The nanobody covered a patch of CutA, a divalent-cation tolerance protein from Euryarchaeota, where helices, loops and strands met. The patch offered several acidic side chains, exposed aromatic rings and a loop whose backbone was open to hydrogen bonding.

Target sequence: MIIVYTTFPDWESAEKVVKTLLKERLIACANLREHRAFYWWEGKIEEDKEVGAILKTREDLWEELKERIKELHPYDVPAIIRIDVDDVNEDYLKWLIEETKK

Starting nanobody: QVQLVESGGGLVQAGGSLRLSCAASGYTFGLKNMGWFRQAPGKEREGVAAMYWKNGTELYADSVKGRFTISRDKGKNTVYLQMDSLKPEDTATYYCAAFRIRHRPHASYQWGQGTQVTVSS

Modelled complex:
């Protein structure tokens, strides 16, 4: 399995996008959390709030999921970060595979 | 360069309704998201409603939830704000905005000229 991390400007877009990805069976689940974001903007460090999304899916869905997130994401150039998972408990993996069947 | 033309403002009694329109024209390749802001005299401009182009997400200020509805005309670069159950505190200049969010939450805005909404008691 893999984890895919991306961030949204608000709860509304995060929820809408992750629900679409679930309905399309591109992910098995999503964990959403609000966080503070710090970044450079016009020579100053800005602070804002974002919603981070931890998406869990099969490795072989990576390319399709990545392209679908680009199509749906409110940012023009979203961060879409793949994290490879070395190991996971077997029952969880079995469930994840079942829920990502189309 | 996007040009934004607002219409539909005016004077209305409390409890009444208005519908604002914003037509976008010109160079529209960068026009992704659209929204409505308002500014009352002596106050800062505040967000009222917005819609994301890619996923159709609607955002509302808490003060207008359930009363205002943002919508978009299919196949046109026009956004609407249906304002129902208007209150005197809704009196403001209403601005249409087109905006982009590149790779961080900071948005880049292009603004319309504004249209006045006055709600009388």
């Amino acid at each position: 399995m893999i984890i895919v991390y991306t961030t949204f400007p608000d709860w509304e877009s995060a929820e809408k996008v992750v629900k679409t990805l679930l309905k399309e069976r591109l992910i098995a689940c999503a964990n959403l959390r609000e966080h503070r974001a710090f970044y450079w903007w016009e020579g100053k460090i800005e602070e804002d709030k974002e919603v981070g999304a931890i998406l869990k899916t099969r490795e072989d869905l990576w390319e399709e999921l990545k392209e679908r997130i680009k199509e749906l994401h409110p940012y023009d150039v979203p961060a879409i970060i793949r994290i490879d998972v070395d190991d996971v408990n077997e029952d969880y993996l079995k469930w994840l595979i079942e829920e990502t069947k189309k | 360069q996007v040009q934004l033309v607002e219409s539909g403002g005016g004077l209305v009694q409390a409890g009444g309704s208005l519908r604002l329109s914003c037509a976008a024209s010109g160079y529209t390749f960068g026009l992704k998201n659209m929204g409505w802001f308002r500014q009352a005299p002596g106050k800062e401009r505040e967000g009222v409603a917005a819609m994301y182009w890619k996923n159709g997400t609607e955002l509302y200020a808490d003060s207008v939830k359930g009363r205002f509805t943002i919508s978009r005309d299919k196949g046109k670069n026009t956004v609407y704000l249906q304002m129902d159950s208007l209150k005197p505190e809704d009196t403001a200049t209403y601005y249409c905005a087109a905006f982009r969010i590149r790779h961080r939450p900071h948005a880049s805005y292009q603004w319309g000229q504004g249209t006045q909404v006055t709600v009388s008691s």

Positions are numbered sequentially along each chain, without an antibody numbering scheme. Nothing was measured in a laboratory: the structures were predicted, and each effect was judged from the modelled interface.

At the start, the binder's CDR2 lay against the target's helices, with Y52 hydrogen bonded to target D10 and K54 to the backbone of target K70, H73 and Y75. In CDR3, binder residues 101 and 102 paired backbone to backbone with target D76 and V77, while residues 104 to 106 reached the strands around target Y39 and W41. Each candidate was compared with the reference, the best design up to that point. Replacements always refer to the binder.

The first candidate carried P105R in CDR3, and predicted affinity rose. The proline had rested against target Y39, D48 and E50. Arginine formed salt bridges with target E46 and D48 and a hydrogen bond to the E47 backbone, so a long, positive side chain probably suited this acidic stretch. Elsewhere, binder K32 took over K54's bonds to the target K70 and H73 backbone. This candidate became the reference.

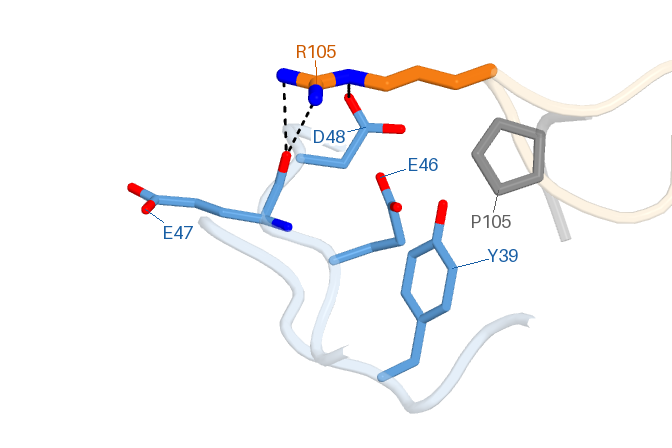
P105R near target Y39, E46, E47 and D48, with the old binder laid onto the new pose; in close-ups, old side chains are gray, new ones orange and target residues blue. Here and below, any dashes link polar atoms that lie close in one sampled model; some don't hold up in repeat predictions, and the text doesn't count them.

I101L/H103T/R104H, all in CDR3, was computed to be favorable. L101 kept the backbone pairing with target D76 and touched P9 as well as Y75. Position 103 moved from target Y39 and W41 to V77, while position 104 gave up a salt bridge with D48 and contacts with P9 to lie against Y39. Binder K54 recovered its backbone bonds, and R105 now reached target P9, K49 and Y75 while still touching D48. The loop seemed to have resettled, and no single replacement could be credited. All three were carried forward.

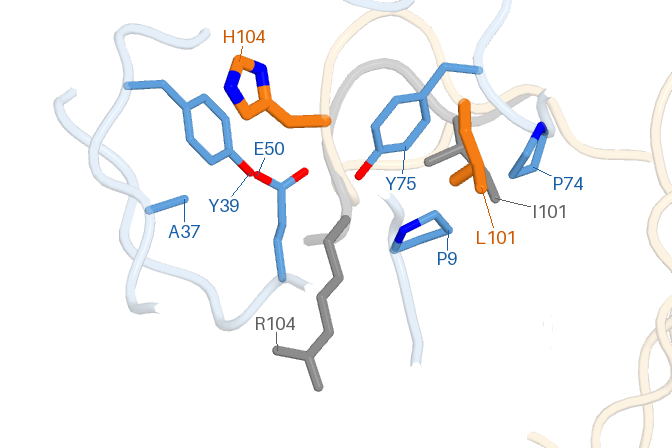
R104H and I101L near target P9, Y39, E50 and Y75, with the old binder laid onto the new pose.

With G30S/R102I/S108T, predicted affinity stayed about level. Binder positions 30 and 108 had no lasting contact with the target before or after. I102 touched target W41 and D76 and kept arginine's backbone bonds to D76 and V77, which do not require a particular side chain. The reference was retained.

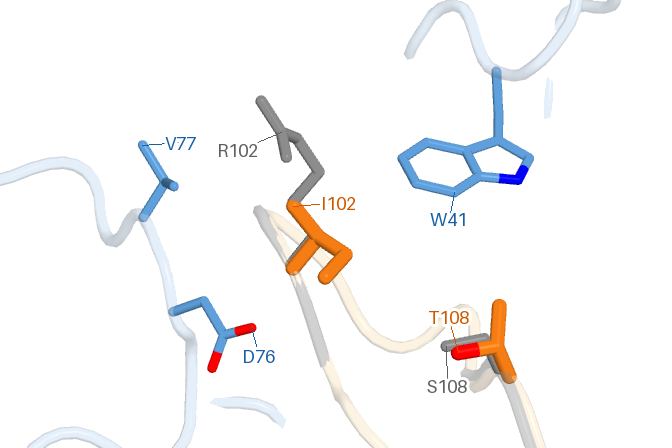
R102I and S108T, with target W41, D76 and V77.

Y52I/T57S/T103R lowered predicted affinity sharply. In the reference, Y52 had bonded to target D10 and nestled against P9, S13 and P74, T57 had touched E12 and S13, and T103 had met V77. The candidate could not be placed reliably, so its contacts were unknown. Losing tyrosine's ring and hydroxyl was one plausible cause, and crowding by the long arginine another.

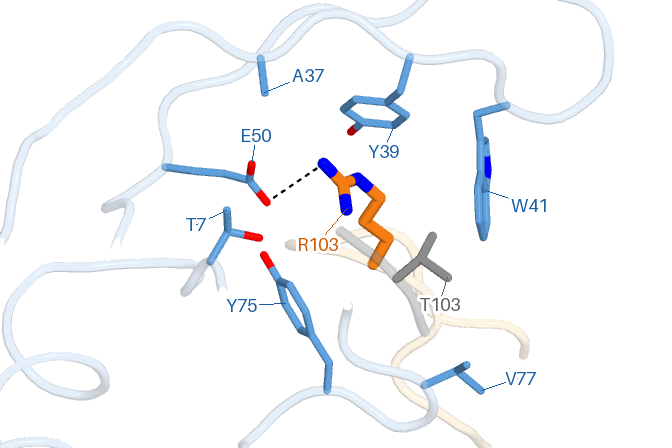
T103R, with target residues including Y39, W41, Y75 and V77.

N33T/Y52V/T57P was computed to be strongly unfavorable and yielded no trustworthy binding arrangement. Binder N33, in CDR1, had only grazed target P74. Valine could not reproduce Y52's hydrogen bond to target D10, and proline at 57 might have distorted CDR2 beside the target helix. These effects could not be separated.

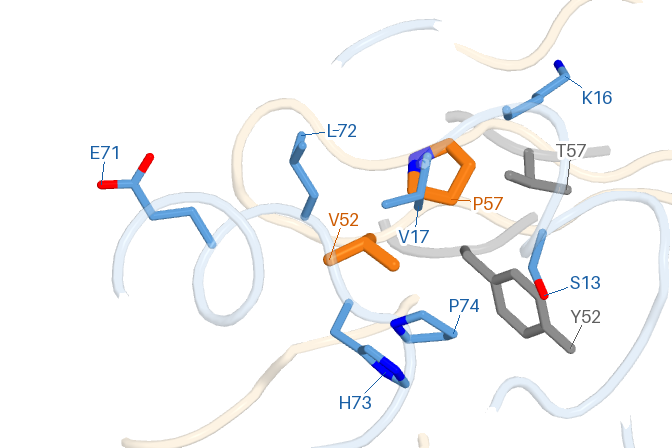
Y52V and T57P, with target residues including S13, K16, L72 and P74.

Predicted affinity fell steeply with Y52D/K54N/H104L, and the model settled on no dependable complex. Aspartate would have put a negative charge near target D10. Asparagine lacked the reach and charge with which K54 had engaged the backbone at the end of a target helix, and leucine replaced the ring that had met target Y39. Every candidate lacking Y52 had fared badly, though always with other replacements present.

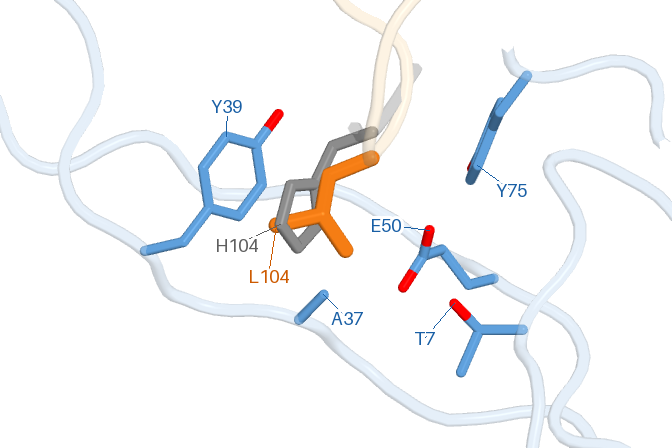
H104L, with target residues including A37, Y39, E50 and Y75.

For L101G/H106Y, the computed effect was highly unfavorable. L101 had covered target P9 and Y75, and H106 had leaned on and hydrogen bonded to W41. With the candidate's placement uncertain, the cause could only be inferred: glycine removed a hydrophobic contact and may have loosened the backbone paired with target D76, while tyrosine may have been too bulky beside W41.

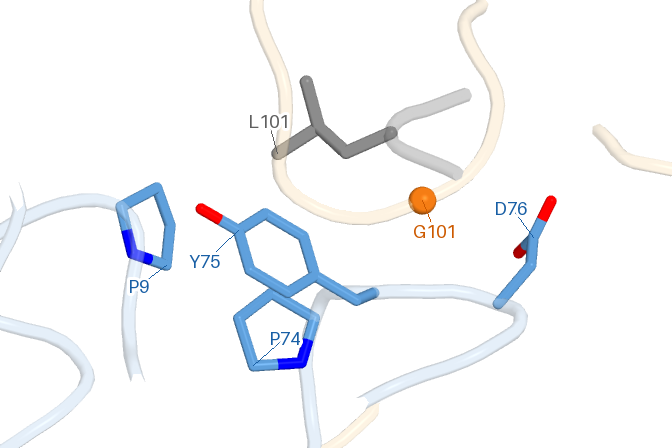
L101G, laid onto the earlier design's pose, with target P9, P74, Y75 and D76.

E58D/L59Q in CDR2 brought a large fall in predicted affinity. Position 58 only brushed target E12 with either side chain. Position 59 traded leucine's contact with E12 for a hydrogen bond to D10, while binder R105 lost its bond to the target P9 backbone and its contact with E50. A new hydrogen bond was thus no guarantee of improvement, although these modest shifts did not fully explain so large a drop.

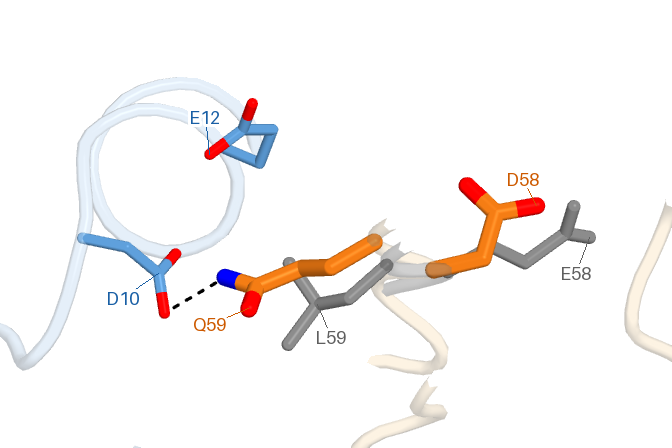
L59Q and E58D, with target D10 and E12.

R105K was computed to be roughly neutral. Lysine kept the hydrogen bonds to the target P9 and K49 backbone and still lay along P9 and D48, giving up only the contact with E50. Either long, positive side chain apparently served here, and arginine stayed in the reference.

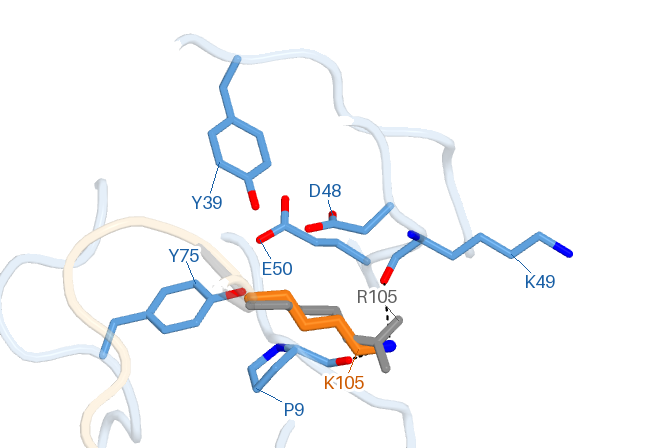
R105K, with target residues including P9, D48, K49 and E50.

Predicted affinity fell with E58R/H106M. Position 58 remained at the fringe of target E12 despite its reversed charge. Methionine lay against target Y39 and W41 but lacked histidine's hydrogen bond to W41. That loss may have contributed, and a new bond from binder H104 to target E50 evidently did not offset the pair's cost.

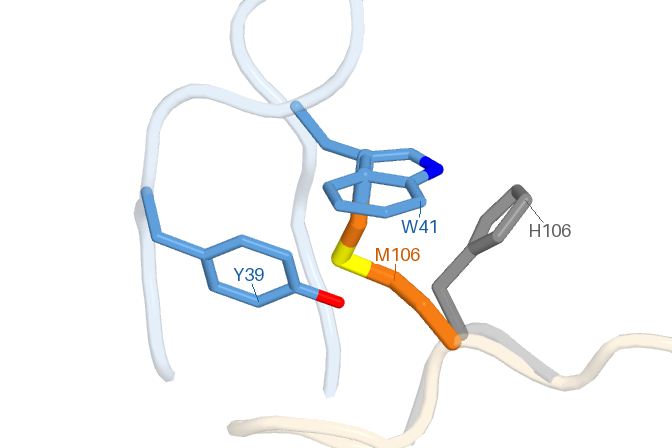
H106M, with target Y39 and W41.

The single replacement R105Y was computed to be unfavorable. Tyrosine still touched target P9 and D48, and its backbone still bonded to Y75, but the hydrogen bonds to the P9 and K49 backbone were gone, as was the E50 contact. Since lysine had also lost E50 without penalty, the missing hydrogen bonds and positive charge were the likelier causes.

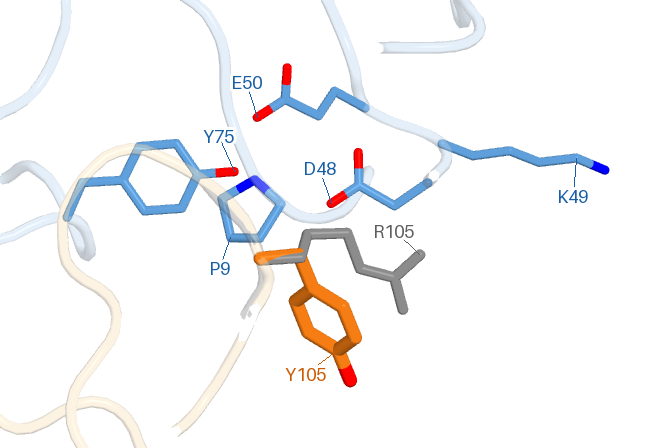
R105Y, with target P9, D48, K49, E50 and Y75.

R102Y left predicted affinity essentially unchanged, and the reference stood. Tyrosine added a contact with target W41 and preserved the backbone pairing with D76 and V77. Arginine, isoleucine and tyrosine had now performed alike, suggesting that this position contributed mainly through its backbone.

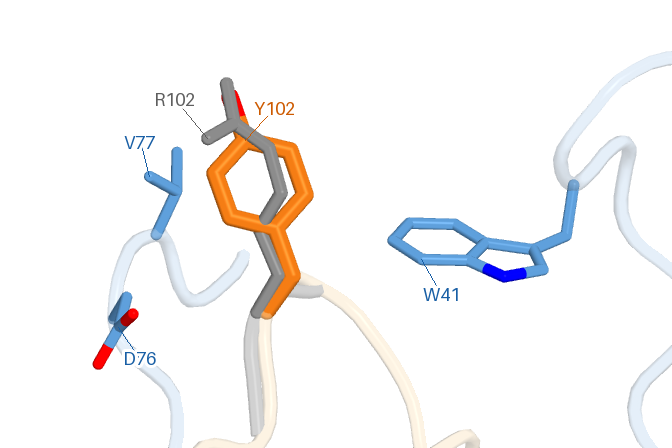
R102Y, with target W41, D76 and V77.

With T57E/H106L, predicted affinity dropped far below the reference, and no reliable complex emerged. Glutamate would have placed a negative charge where threonine had touched target E12, inviting repulsion. Leucine could not supply H106's hydrogen bond to target W41. Either or both might have been responsible.

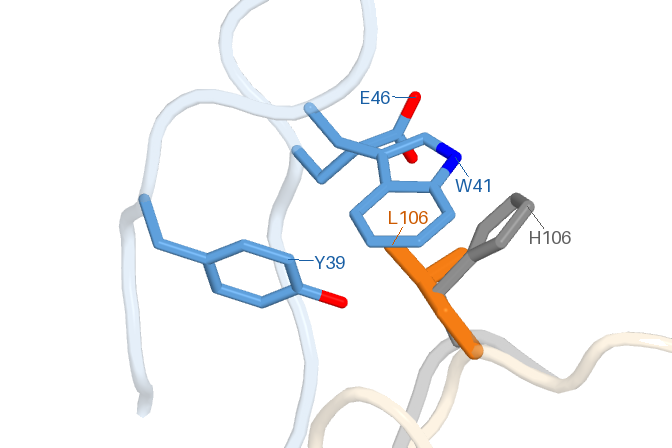
H106L, laid onto the earlier design's pose, with target Y39, W41 and E46.

T57V/H106K raised predicted affinity. Valine, similar to threonine in shape but nonpolar, kept the contact with target E12 and exchanged S13 for K16. Lysine gave up the hydrogen bond to target W41, but lay along Y39 and W41, bonded to Y39 through its backbone and formed a salt bridge with E46. Its combination of a hydrocarbon stem and a charged tip plausibly suited aromatic rings bordered by an acid, though neither replacement was tested alone. Binder Y52 lost some close contacts but kept its bond to target D10. The pair entered the reference.

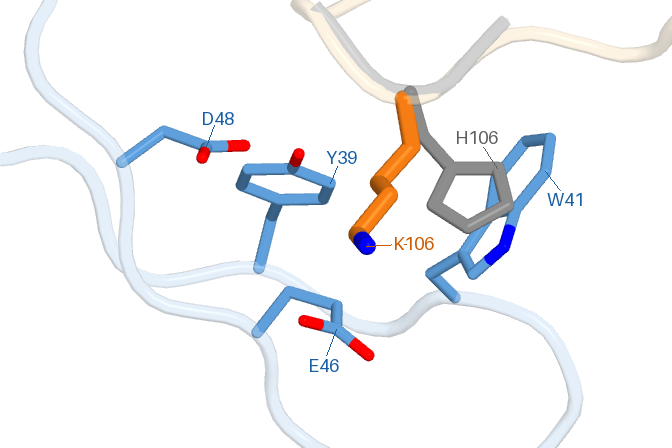
H106K, with target Y39, W41, E46 and D48.

N33D/H104Y/R105F was computed to be very unfavorable, and its position on the target was unresolved. Phenylalanine could not make R105's side-chain hydrogen bonds to the target P9 and K49 backbone, echoing the earlier result with tyrosine. The larger ring at 104, beside target Y39, and the new charge at 33, near target P74, may have added to the loss.

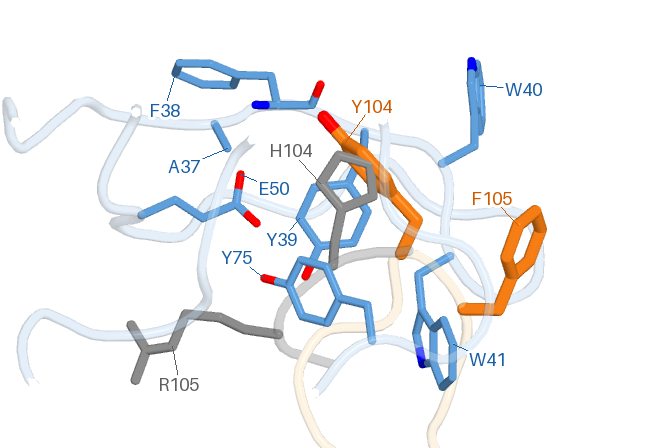
R105F and H104Y, laid onto the earlier design's pose, with target residues including Y39, W41, E50 and Y75.

T103H/H104N/R105G reduced predicted affinity. H103 and N104 kept their predecessors' contacts with target V77 and Y39, respectively, and both reached W41. Glycine, however, retained only the backbone bond to target Y75, and binder K106 lost its bond to Y39. Removing the arginine side chain was a likely contributor, given the other results at 105.

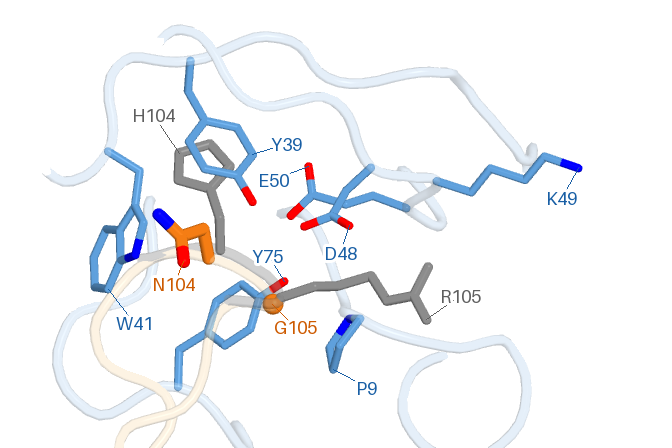
R105G and H104N, with target residues including P9, Y39, W41, D48 and K49.

For R100H/H104K, the computed effect was unfavorable. H100 hydrogen bonded to target D76, which arginine had scarcely reached, and K104 added a salt bridge with E50 while staying against Y39. Binder K106 again lost its backbone bond to target Y39. That may have mattered, but the contacts offered no clear explanation.

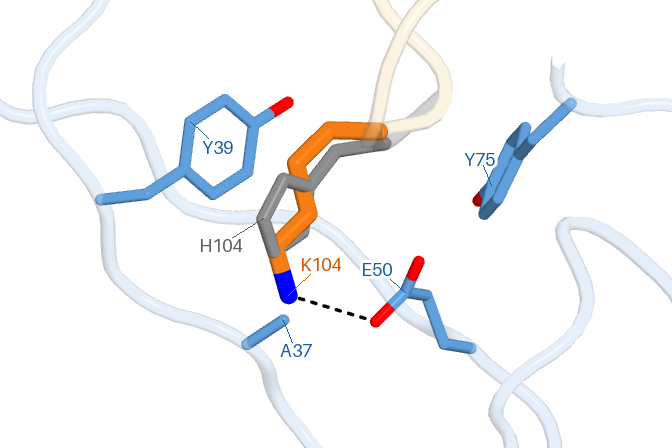
H104K, with target A37, Y39, E50 and Y75.

The best design overall carried T57V/I101L/H103T/R104H/P105R/H106K. Its predicted affinity was far above that of the starting nanobody, although confidence in the modelled interface was only moderate.

Final nanobody: QVQLVESGGGLVQAGGSLRLSCAASGYTFGLKNMGWFRQAPGKEREGVAAMYWKNGVELYADSVKGRFTISRDKGKNTVYLQMDSLKPEDTATYYCAAFRLRTHRKASYQWGQGTQVTVSS

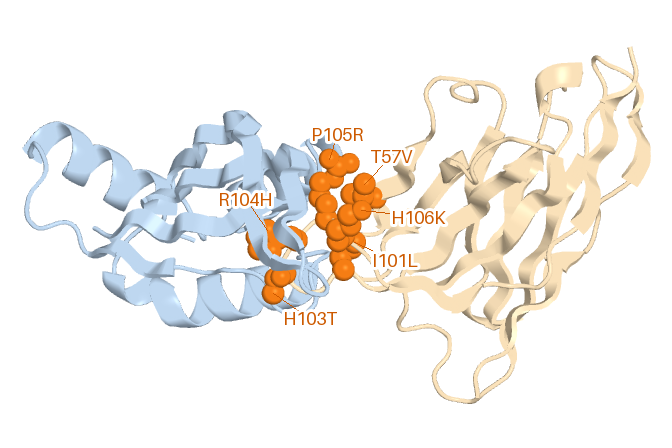
The final complex, with the target pale blue, the binder pale orange and the side chains that differ from the start shown as orange spheres.

Taken together, the predictions favored a binder whose CDR3 paired its backbone with target D76 and V77, with a hydrophobic side chain at 101 over target P9 and Y75 and considerable freedom at 102. The clearest preference was for arginine or lysine at 105, able to bond to the target P9 and K49 backbone. Less directly, they favored lysine at 106, spanning target Y39, W41 and E46, with threonine at 103 against V77 and histidine at 104 against Y39. In CDR2, the favored set was Y52 bonded to target D10, K54 and N55 engaging the backbone around L72, and nonpolar V57 and L59 beside E12, although none was tested in isolation.

The predictions argued against an aromatic residue at 105. On the evidence of combined replacements, they also argued against glycine at 101 or 105, an uncharged hydrophobic residue at 106, the loss of Y52 or L59, and new acidic side chains facing target D10 or E12.